The target is a DUF5655 domain-containing protein from an unclassified Chloroflexota bacterium, and the sequence used may be a single domain of it. The site spans several strands, their neighboring loops and part of a helix, mixing aromatic side chains with many lysines and arginines. The binder is a nanobody, numbered sequentially along its chain. All structures and binding changes described here are computed predictions, not observations.

Target sequence: MSVGLFNDKTNPPSEAQVLEAVGPKVHLWKQLLQVLRSQYRVIEDFKYLYGKRYGWALRFRVKSQLLVSLFPTQGGFVAQVNLGPEDIEQALALNPSDNIQKAIERANPYPEGRWLFISIETEEDLRDVQRLVEMRARSKRLV

Starting nanobody: EVQLVESGGGVVQPGGSLRLSCVASRISFDEYAMAWYRQTPGNQRDWLATIIGFGETEYADSVKGRFTVSRDNAKNTVYLQMNSLRPEDTALYYCRDETDEYWGQGTLVTVSS

Here is the predicted structure of the unmutated complex.
């Protein structure tokens, strides 16, 4: 099972296919895109990331570094946010939604931090992910 | 852009071991998926192993249990430890940045008695 719905490197999805896949969560998708584009100096591309276990994603970069990647799924999307260990501790201390807490717990803990993959299901999830993206932006000095 | 330099190839007898290195320049590659491939003459490059971010790994069935990919973030270096080598492991070995799709130059491994 891959993170994203579109896991064939040779068959990139169209924008229409991406929006259709996101489906009922398209309003959360569009809200997140709006925030990212308005708050950061992003460069976007749609890339086949990390291999077949992950797939095609809309990648947002600032100063040539990854800010966040969004993987369309069947009926939603997953946000990838990579955080260092101090940011992980801070994120947990803010008592995020259950969904965010579970994503942190599922992520492999490394000395350098964790790669978080968060299915954004609710407005609360969206707000928590926005906070995580800001933590990364500050830690990587992207703002 | 990423520049990748492989080293550590050489000649080894069957059953032997080698460790390959891949140094990535000009980035912290702990945000990157890095992979090892190999190629014999006249064939496509075959994927062997991937290491993602801080250390999550995946292996091709043909090398699982014999090859181990690892990394040293402080040195921007990815390693491929190859054990129990066989003549069919003879190939040109490449490091690849799977995130932005850059290739190294390759390092030759020859397994022969």
């Amino acid at each position: 099972m891959s993170v994203g719905l579109f896991n064939d490197k040779t068959n990139p999805p169209s924008e229409a296919q991406v929006l259709e896949a996101v489906g009922p969560k398209v309003h959360l998708w569009k809200q997140l895109l709006q925030v990212l584009r308005s708050q950061y100096r992003v460069i976007e591309d749609f890339k086949y990331l990390y291999g077949k276990r992950y797939g095609w994603a809309l990648r947002f970069r600032v100063k040539s570094q990854l800010l966040v990647s969004l993987f369309p799924t069947q009926g939603g999307f997953v946000a990838q946010v990579n955080l260092g260990p101090e940011d992980i501790e801070q994120a947990l201390a803010l008592n995020p939604s259950d969904n965010i807490q579970k994503a942190i717990e599922r992520a492999n803990p490394y000395p350098e931090g964790r790669w978080l993959f968060i299915s954004i299901e609710t407005e609360e999830d969206l707000r928590d992910v926005q906070r995580l993206v800001e933590m990364r932006a500050r830690s990587k000095r992207l703002v | 852009e990423v520049q990748l330099v492989e080293s550590g190839g050489g000649v080894v007898q069957p059953g032997g071991s080698l460790r390959l290195s891949c140094v990535a320049s000009r980035i912290s590659f702990d945000e990157y998926a890095m992979a090892w491939y190999r190629q014999t003459p006249g064939n496509q490059r075959d994927w062997l192993a991937t290491i993602i971010g801080f250390g999550e790994t995946e292996y091709a069935d043909s090398v699982k249990g014999r090859f181990t990919v690892s990394r040293d973030n402080a040195k921007n270096t990815v390693y491929l430890q190859m054990n129990s080598l066989r003549p069919e492991d003879t190939a040109l070995y490449y490091c690849r940045d799977e995130t932005d799709e850059y290739w190294g130059q390759g390092t030759l491994v020859t397994v022969s008695s």

## Trial 1

With phenylalanine in place of Asp30, aspartate in place of Glu31 and tyrosine in place of Phe54, predicted affinity goes up, and this variant becomes the current lead. Where Asp30 only grazed target Trp115, the new CDR1 ring packs along target residues 112 to 115. Asp31 keeps the salt bridge to target Arg136, adds one to Lys140 and hydrogen-bonds to Asn82. In CDR2, binder Tyr54 stays against target Tyr110 and Trp115 and gains a hydrogen bond to the target's own Tyr54. Any of the three could contribute.

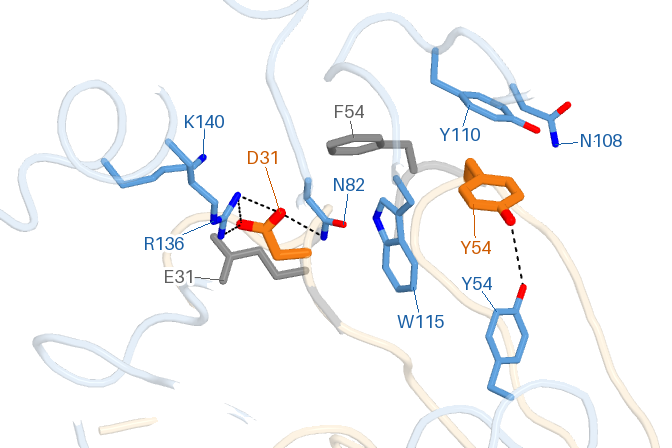
Tyrosine in place of Phe54 and aspartate in place of Glu31 near target Tyr110, Trp115, Arg136 and Lys140, with old side chains gray, new ones orange and target residues blue. Throughout, dashed lines are the polar contacts of just the one model drawn; the description keeps to bonds found in a majority of the models.

## Trial 2

Glycine in place of Asp31, arginine in place of Tyr32 and histidine in place of Glu58 hurt predicted binding severely. The variant has no reliable pose. Losing the acids that paired with target Arg136, Lys140 and Lys52, while adding a positive charge, plausibly suits this basic surface poorly.

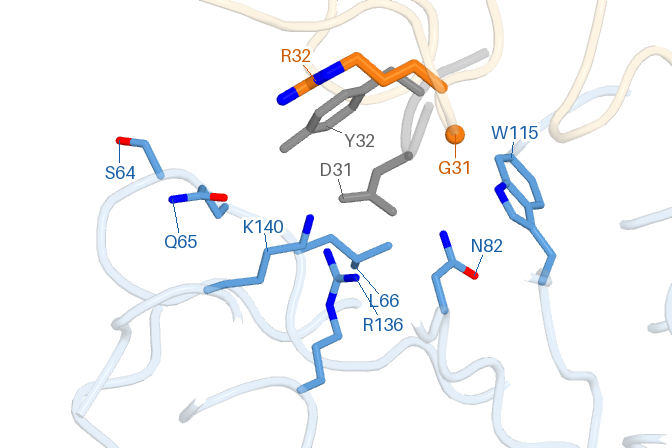
Glycine in place of Asp31 and arginine in place of Tyr32, laid onto the earlier pose near target Leu66, Arg136 and Lys140.

## Trial 3

For phenylalanine in place of Gly53, valine in place of Thr99 and glutamate in place of Asp100, the predicted affinity class is improved, and all three enter the current lead. The pose shifts, and Phe53 lies against target Tyr110, Glu112 and Trp115, where glycine offered almost nothing. In CDR3, Val99 keeps a backbone hydrogen bond to target Arg59 and adds nonpolar contact with Leu66. Glu100 rests on target Ser64, giving up the aspartate's salt bridges to Arg59 and Arg61.

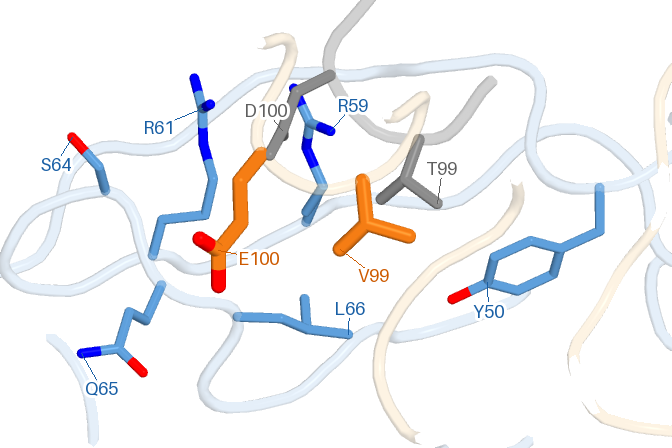
Valine in place of Thr99 and glutamate in place of Asp100 near target Arg59, Arg61, Ser64 and Leu66.

## Trial 4

With alanine in place of Phe30, asparagine in place of Tyr32 and asparagine in place of Tyr54, predicted affinity falls sharply. The pose moves. Ala30 retains only a backbone hydrogen bond to target Trp115, and Asn54 still reaches target Tyr110 but no longer covers Asn108 or Trp115. Position 32 makes little contact either way, so lost aromatic packing at the other two is a plausible cause.

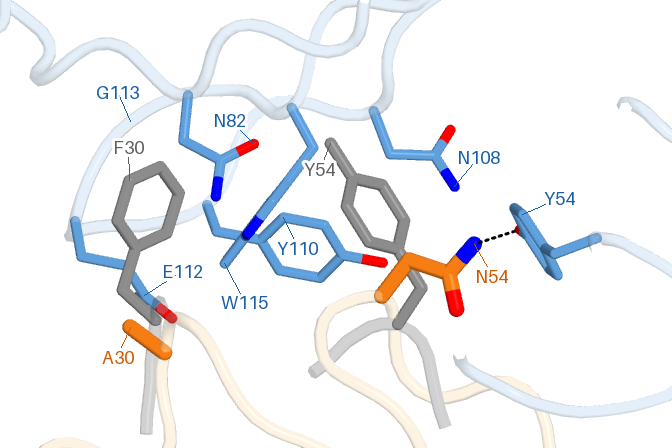
Alanine in place of Phe30 and asparagine in place of Tyr54 near target Asn108, Tyr110 and Trp115.

## Trial 5

Aspartate in place of each of Phe30, Glu100 and Glu101 greatly weakens modelled binding. Asp30 trades the ring's broad packing for salt bridges to target Arg136 and Lys140, while binder Asp31 loses Lys140. The two acids may be competing for one partner. Asp100 makes only glancing contact, and Asp101 preserves the glutamate's salt bridges.

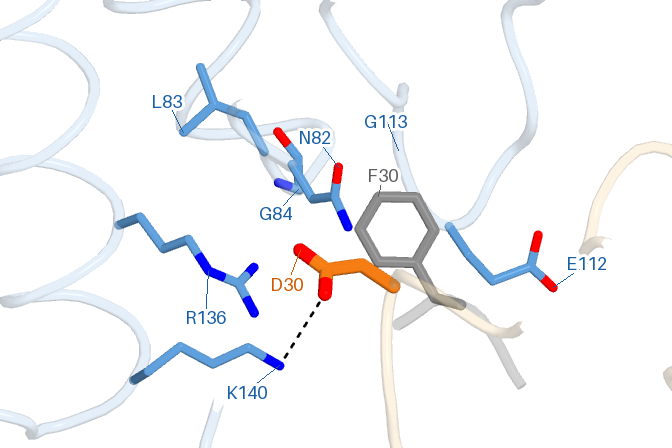
Aspartate in place of Phe30 near target Asn82, Gly113, Arg136 and Lys140.

## Trial 6

For phenylalanine in place of Ile52, tryptophan in place of Phe53 and aspartate in place of Glu56, the predicted affinity class is badly compromised. No dependable pose emerges. The larger rings may crowd the surface around target Tyr50, Tyr54 and Trp115, and the shorter acid may fall short of target Arg53, the partner of Glu56.

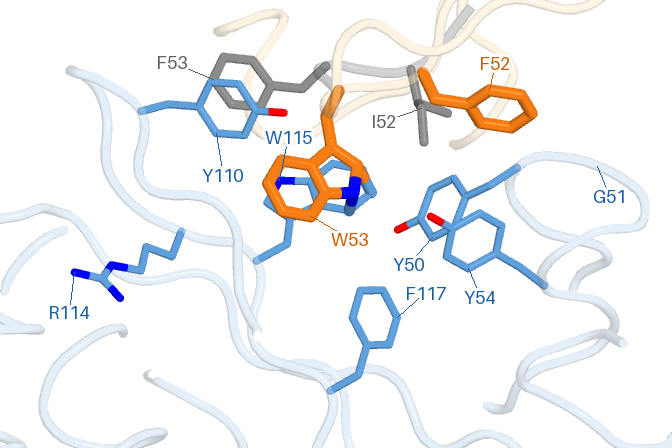
Phenylalanine in place of Ile52 and tryptophan in place of Phe53 near target Tyr50, Tyr54, Tyr110 and Trp115.

## Trial 7

With tyrosine in place of Phe30, glycine in place of Phe53 and asparagine in place of Tyr102, predicted affinity stays about the same, and the current lead is retained. Tyr30 keeps much of the ring's packing, reaches target Tyr110 and adds hydrogen bonds to the backbone of target residues 113 to 115. These gains may offset the packing lost at 53, or Phe53 may simply matter little. Position 102 has no lasting target contact in either form.

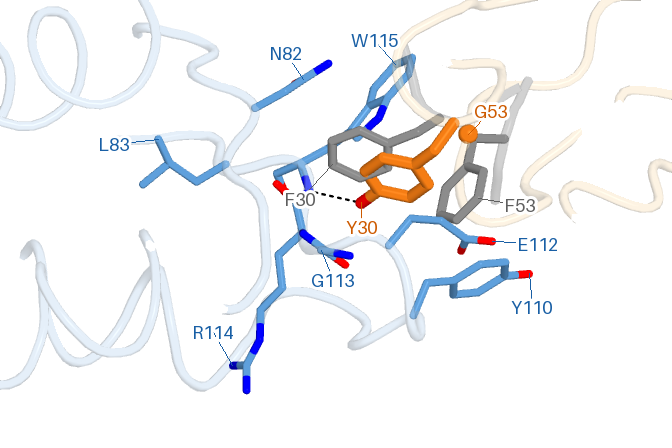
Tyrosine in place of Phe30 and glycine in place of Phe53 near target Tyr110, Gly113 and Trp115.

## Trial 8

Arginine in place of Asp31, tryptophan in place of Ala33 and aspartate in place of Glu100 do major harm to predicted binding. The complex cannot be placed with confidence. Arg31 would bring a positive charge toward target Arg136 and Lys140, and tryptophan may not fit where the small alanine meets target Tyr50.

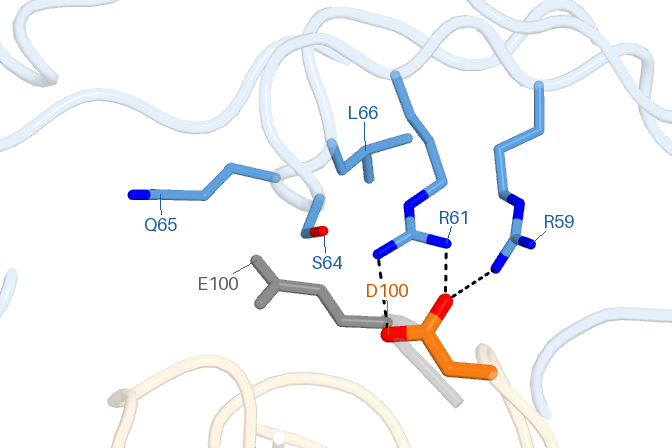
Aspartate in place of Glu100 near target Arg59, Arg61 and Ser64.

## Trial 9

For leucine in place of Glu101, the predicted affinity class is compromised. The glutamate forms salt bridges with target Lys47, Arg59 and Arg61, whereas leucine only brushes Lys47. Those attractions appear to outweigh any repulsion from nearby target Asp45.

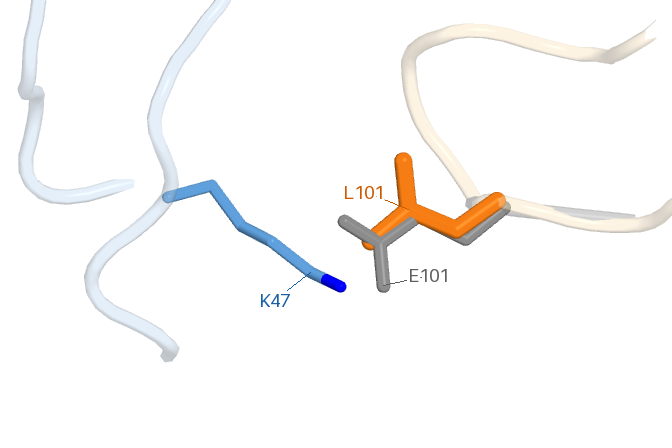
Leucine in place of Glu101 beside target Lys47, with the old binder laid onto the new pose.

## Trial 10

With leucine in place of Ile52, methionine in place of Phe53 and serine in place of Glu100, predicted affinity drops steeply. Each gives up contact: Leu52 with target Trp115, Met53 with target Glu112, and Ser100 most of that with target Ser64. Their shares of the loss cannot be separated here.

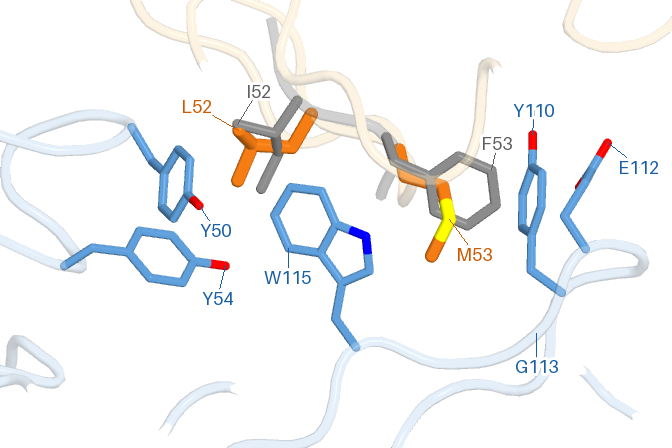
Leucine in place of Ile52 and methionine in place of Phe53 near target Tyr50, Tyr54, Glu112 and Trp115.

## Trial 11

Phenylalanine in place of Tyr32, aspartate in place of Phe53 and valine in place of Glu101 hurt computed binding heavily. In a shifted pose, Asp53 hydrogen-bonds to target Tyr110 but leaves Glu112 and Trp115, while Phe32 remains peripheral. Val101 forfeits its position's salt bridges, a loss already associated with weaker predicted binding in trial 9.

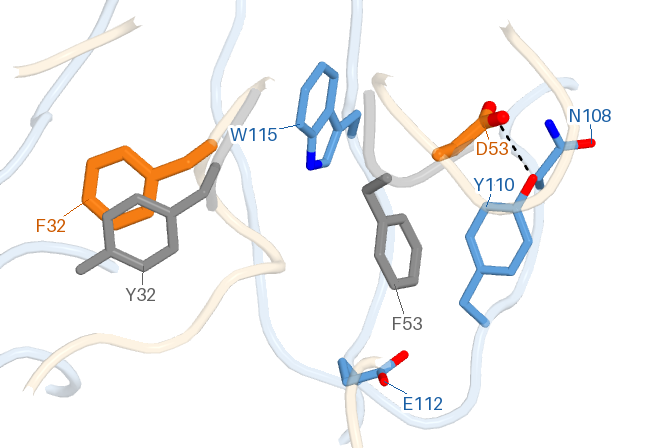
Phenylalanine in place of Tyr32 and aspartate in place of Phe53 near target Tyr110, Glu112 and Trp115.

## Trial 12

For aspartate in place of binder Tyr54, the predicted affinity class is lowered. The tyrosine packs against target Asn108, Tyr110 and Trp115 and hydrogen-bonds to the backbone of Asn108 and Trp115. Aspartate keeps only the Tyr110 contact. Despite the site's positive charge, this spot seems to need a ring's surface and reach.

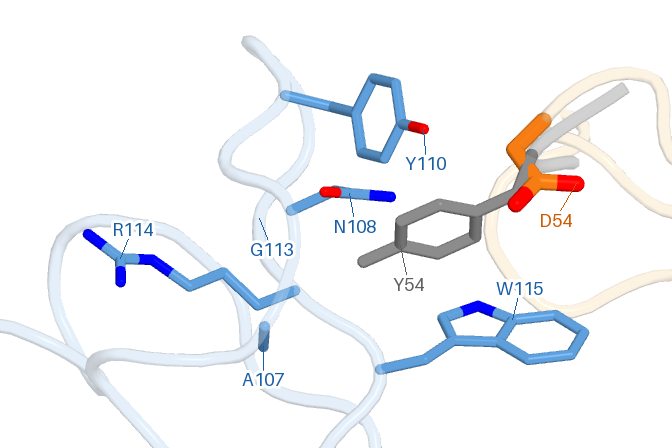
Aspartate in place of binder Tyr54 near target Asn108, Tyr110 and Trp115.

## Trial 13

With aspartate in place of Glu100 as the only substitution, predicted affinity goes down. The shorter acid leaves target Ser64 and regains salt bridges to Arg59 and Arg61, but it also approaches target Asp45, and some packing elsewhere is lost. Binder Glu101 already serves these arginines in the current lead, so a second acid may add more repulsion than attraction.

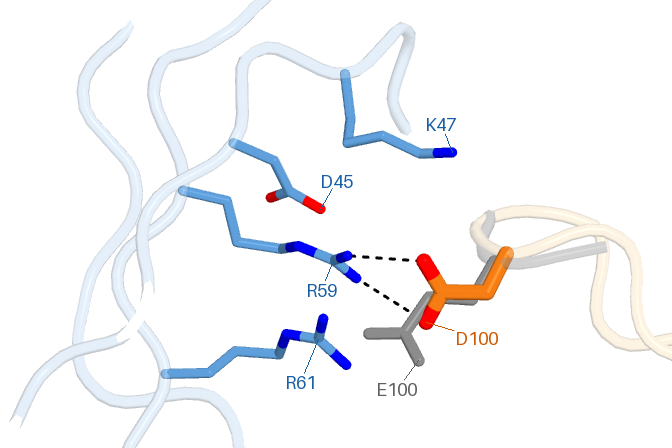
Aspartate in place of Glu100 near target Asp45, Arg59 and Arg61, with the old binder laid onto the new pose.

## Trial 14

Tryptophan in place of Glu100 hurts predicted binding. It packs against target Ser64 and Gln65 and hydrogen-bonds to the Ser64 backbone, but binder Val99 loses target Leu66. The bulk may disturb its neighbor, or the negative charge may be missed. The contacts do not settle which.

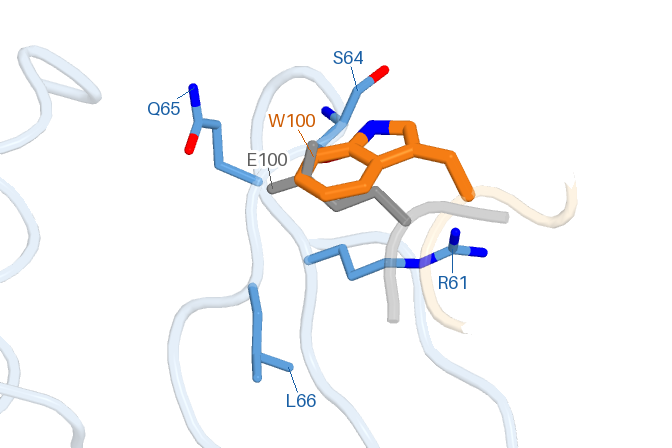
Tryptophan in place of Glu100 near target Ser64, Gln65 and Leu66.

## Trial 15

For glycine in place of Asp31, alanine in place of Glu56 and aspartate in place of Glu100, the predicted affinity class is severely compromised. The pose is unresolved. The variant strips away the partners of target Arg136, Lys140 and Arg53, on top of a substitution that was unfavorable alone in trial 13.

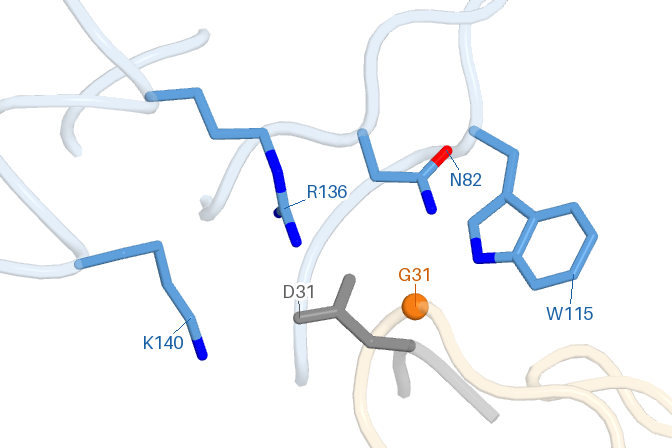
Glycine in place of Asp31 near target Asn82, Arg136 and Lys140.

## Trial 16

With aspartate in place of Phe30, leucine in place of Ala33 and leucine in place of Glu56, predicted affinity declines markedly. The binder repositions, and Asp30 takes over target Asn82 and Arg136 as binder Asp31 loses its polar contacts, echoing trial 5. Leu33 still meets target Tyr50. Leu56 rests on target Tyr54 but cannot hydrogen-bond to it or pair with Arg53.

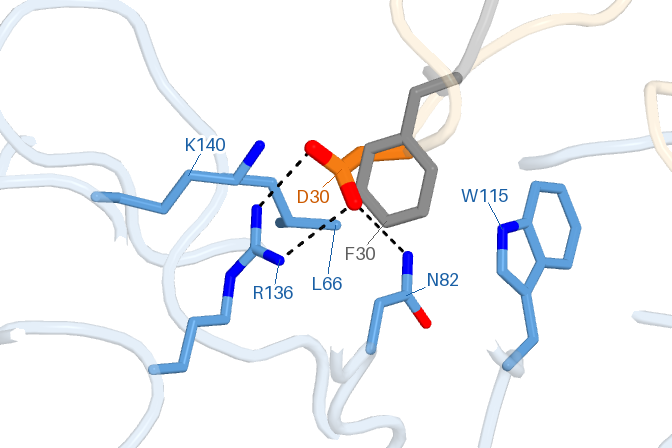
Aspartate in place of Phe30 near target Leu66, Asn82 and Arg136, with the old binder laid onto the new pose.

## Trial 17

Methionine in place of Tyr32 helps predicted binding greatly, and this variant becomes the current lead. Both side chains only skim target Trp115, so direct contact does not explain the gain. New hydrogen bonds join binder Ser28 to target Lys140 and framework Arg71 to target Tyr110. The flexible methionine may let CDR1 settle differently, though this is conjecture.

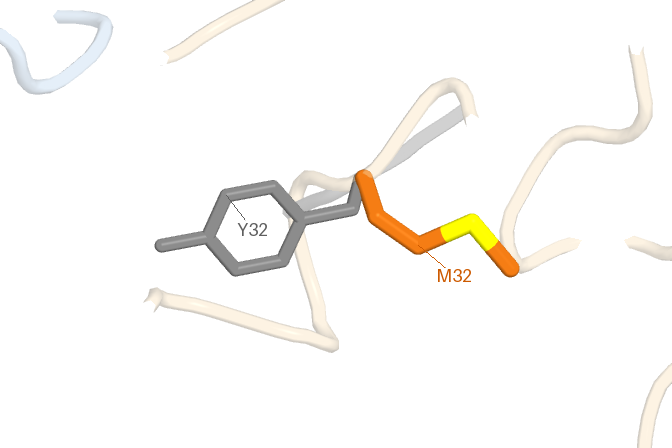
Methionine in place of Tyr32, with no target residue close enough to be drawn.

## Trial 18

For leucine in place of Ile52, the predicted affinity class is strongly compromised. As in trial 10, leucine keeps target Tyr50 and Tyr54 but loses Trp115. Binder Tyr54 also rearranges its hydrogen bonds, and binder Ser28 loses target Lys140. Since the two side chains are isomers, the position of the branch probably determines the fit.

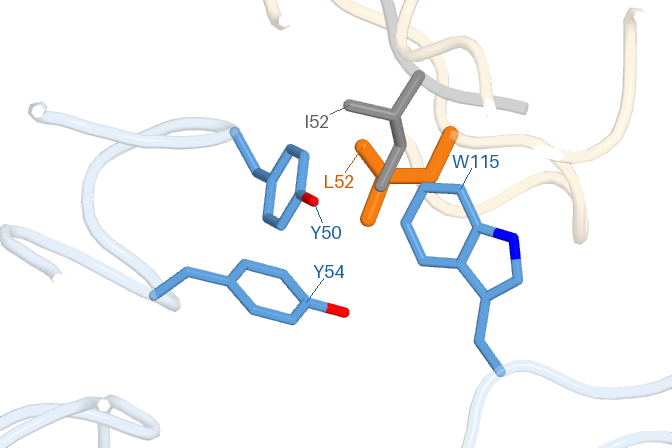
Leucine in place of Ile52 near target Tyr50, Tyr54 and Trp115.

## The resulting design

The best design overall comes from trial 17 and also carries the substitutions of trials 1 and 3. Its predicted binding is far better than that of the starting nanobody, and its interface is modelled with confidence.

Final nanobody: EVQLVESGGGVVQPGGSLRLSCVASRISFFDMAMAWYRQTPGNQRDWLATIIFYGETEYADSVKGRFTVSRDNAKNTVYLQMNSLRPEDTALYYCRDEVEEYWGQGTLVTVSS

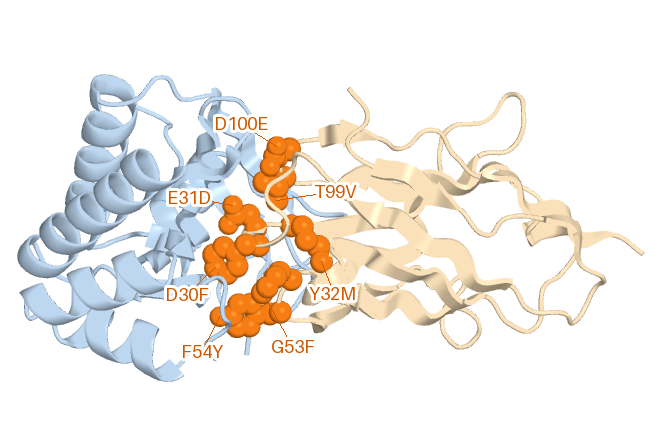
The whole final complex, with the target pale blue, the binder pale orange and side chains that differ from the start as orange spheres.

## What the predictions favor

The predictions favor close packing around target Tyr110 and Trp115, supplied by an aromatic ring at binder position 30, isoleucine at 52 and tyrosine at 54. Phenylalanine at 53 adds contact, although glycine is tolerated alongside Tyr30. Methionine is preferred to tyrosine at 32, apparently for indirect reasons.

Around this core, they favor acids matched to particular basic residues: binder Asp31 for target Arg136 and Lys140, binder Glu56 for target Arg53, and binder Glu101 for target Lys47, Arg59 and Arg61. Of these, only Glu101 is tested alone. At binder position 100, glutamate is preferred to both aspartate and tryptophan.

Single substitutions argue against leucine at 52 or 101 and aspartate at 54. Combined ones suggest, less firmly, avoiding small or acidic residues at 30, removal or reversal of the charge at 31, and added bulk at 33, 52 and 53. Negative charge appears useful where it has a partner of its own and does not displace packing.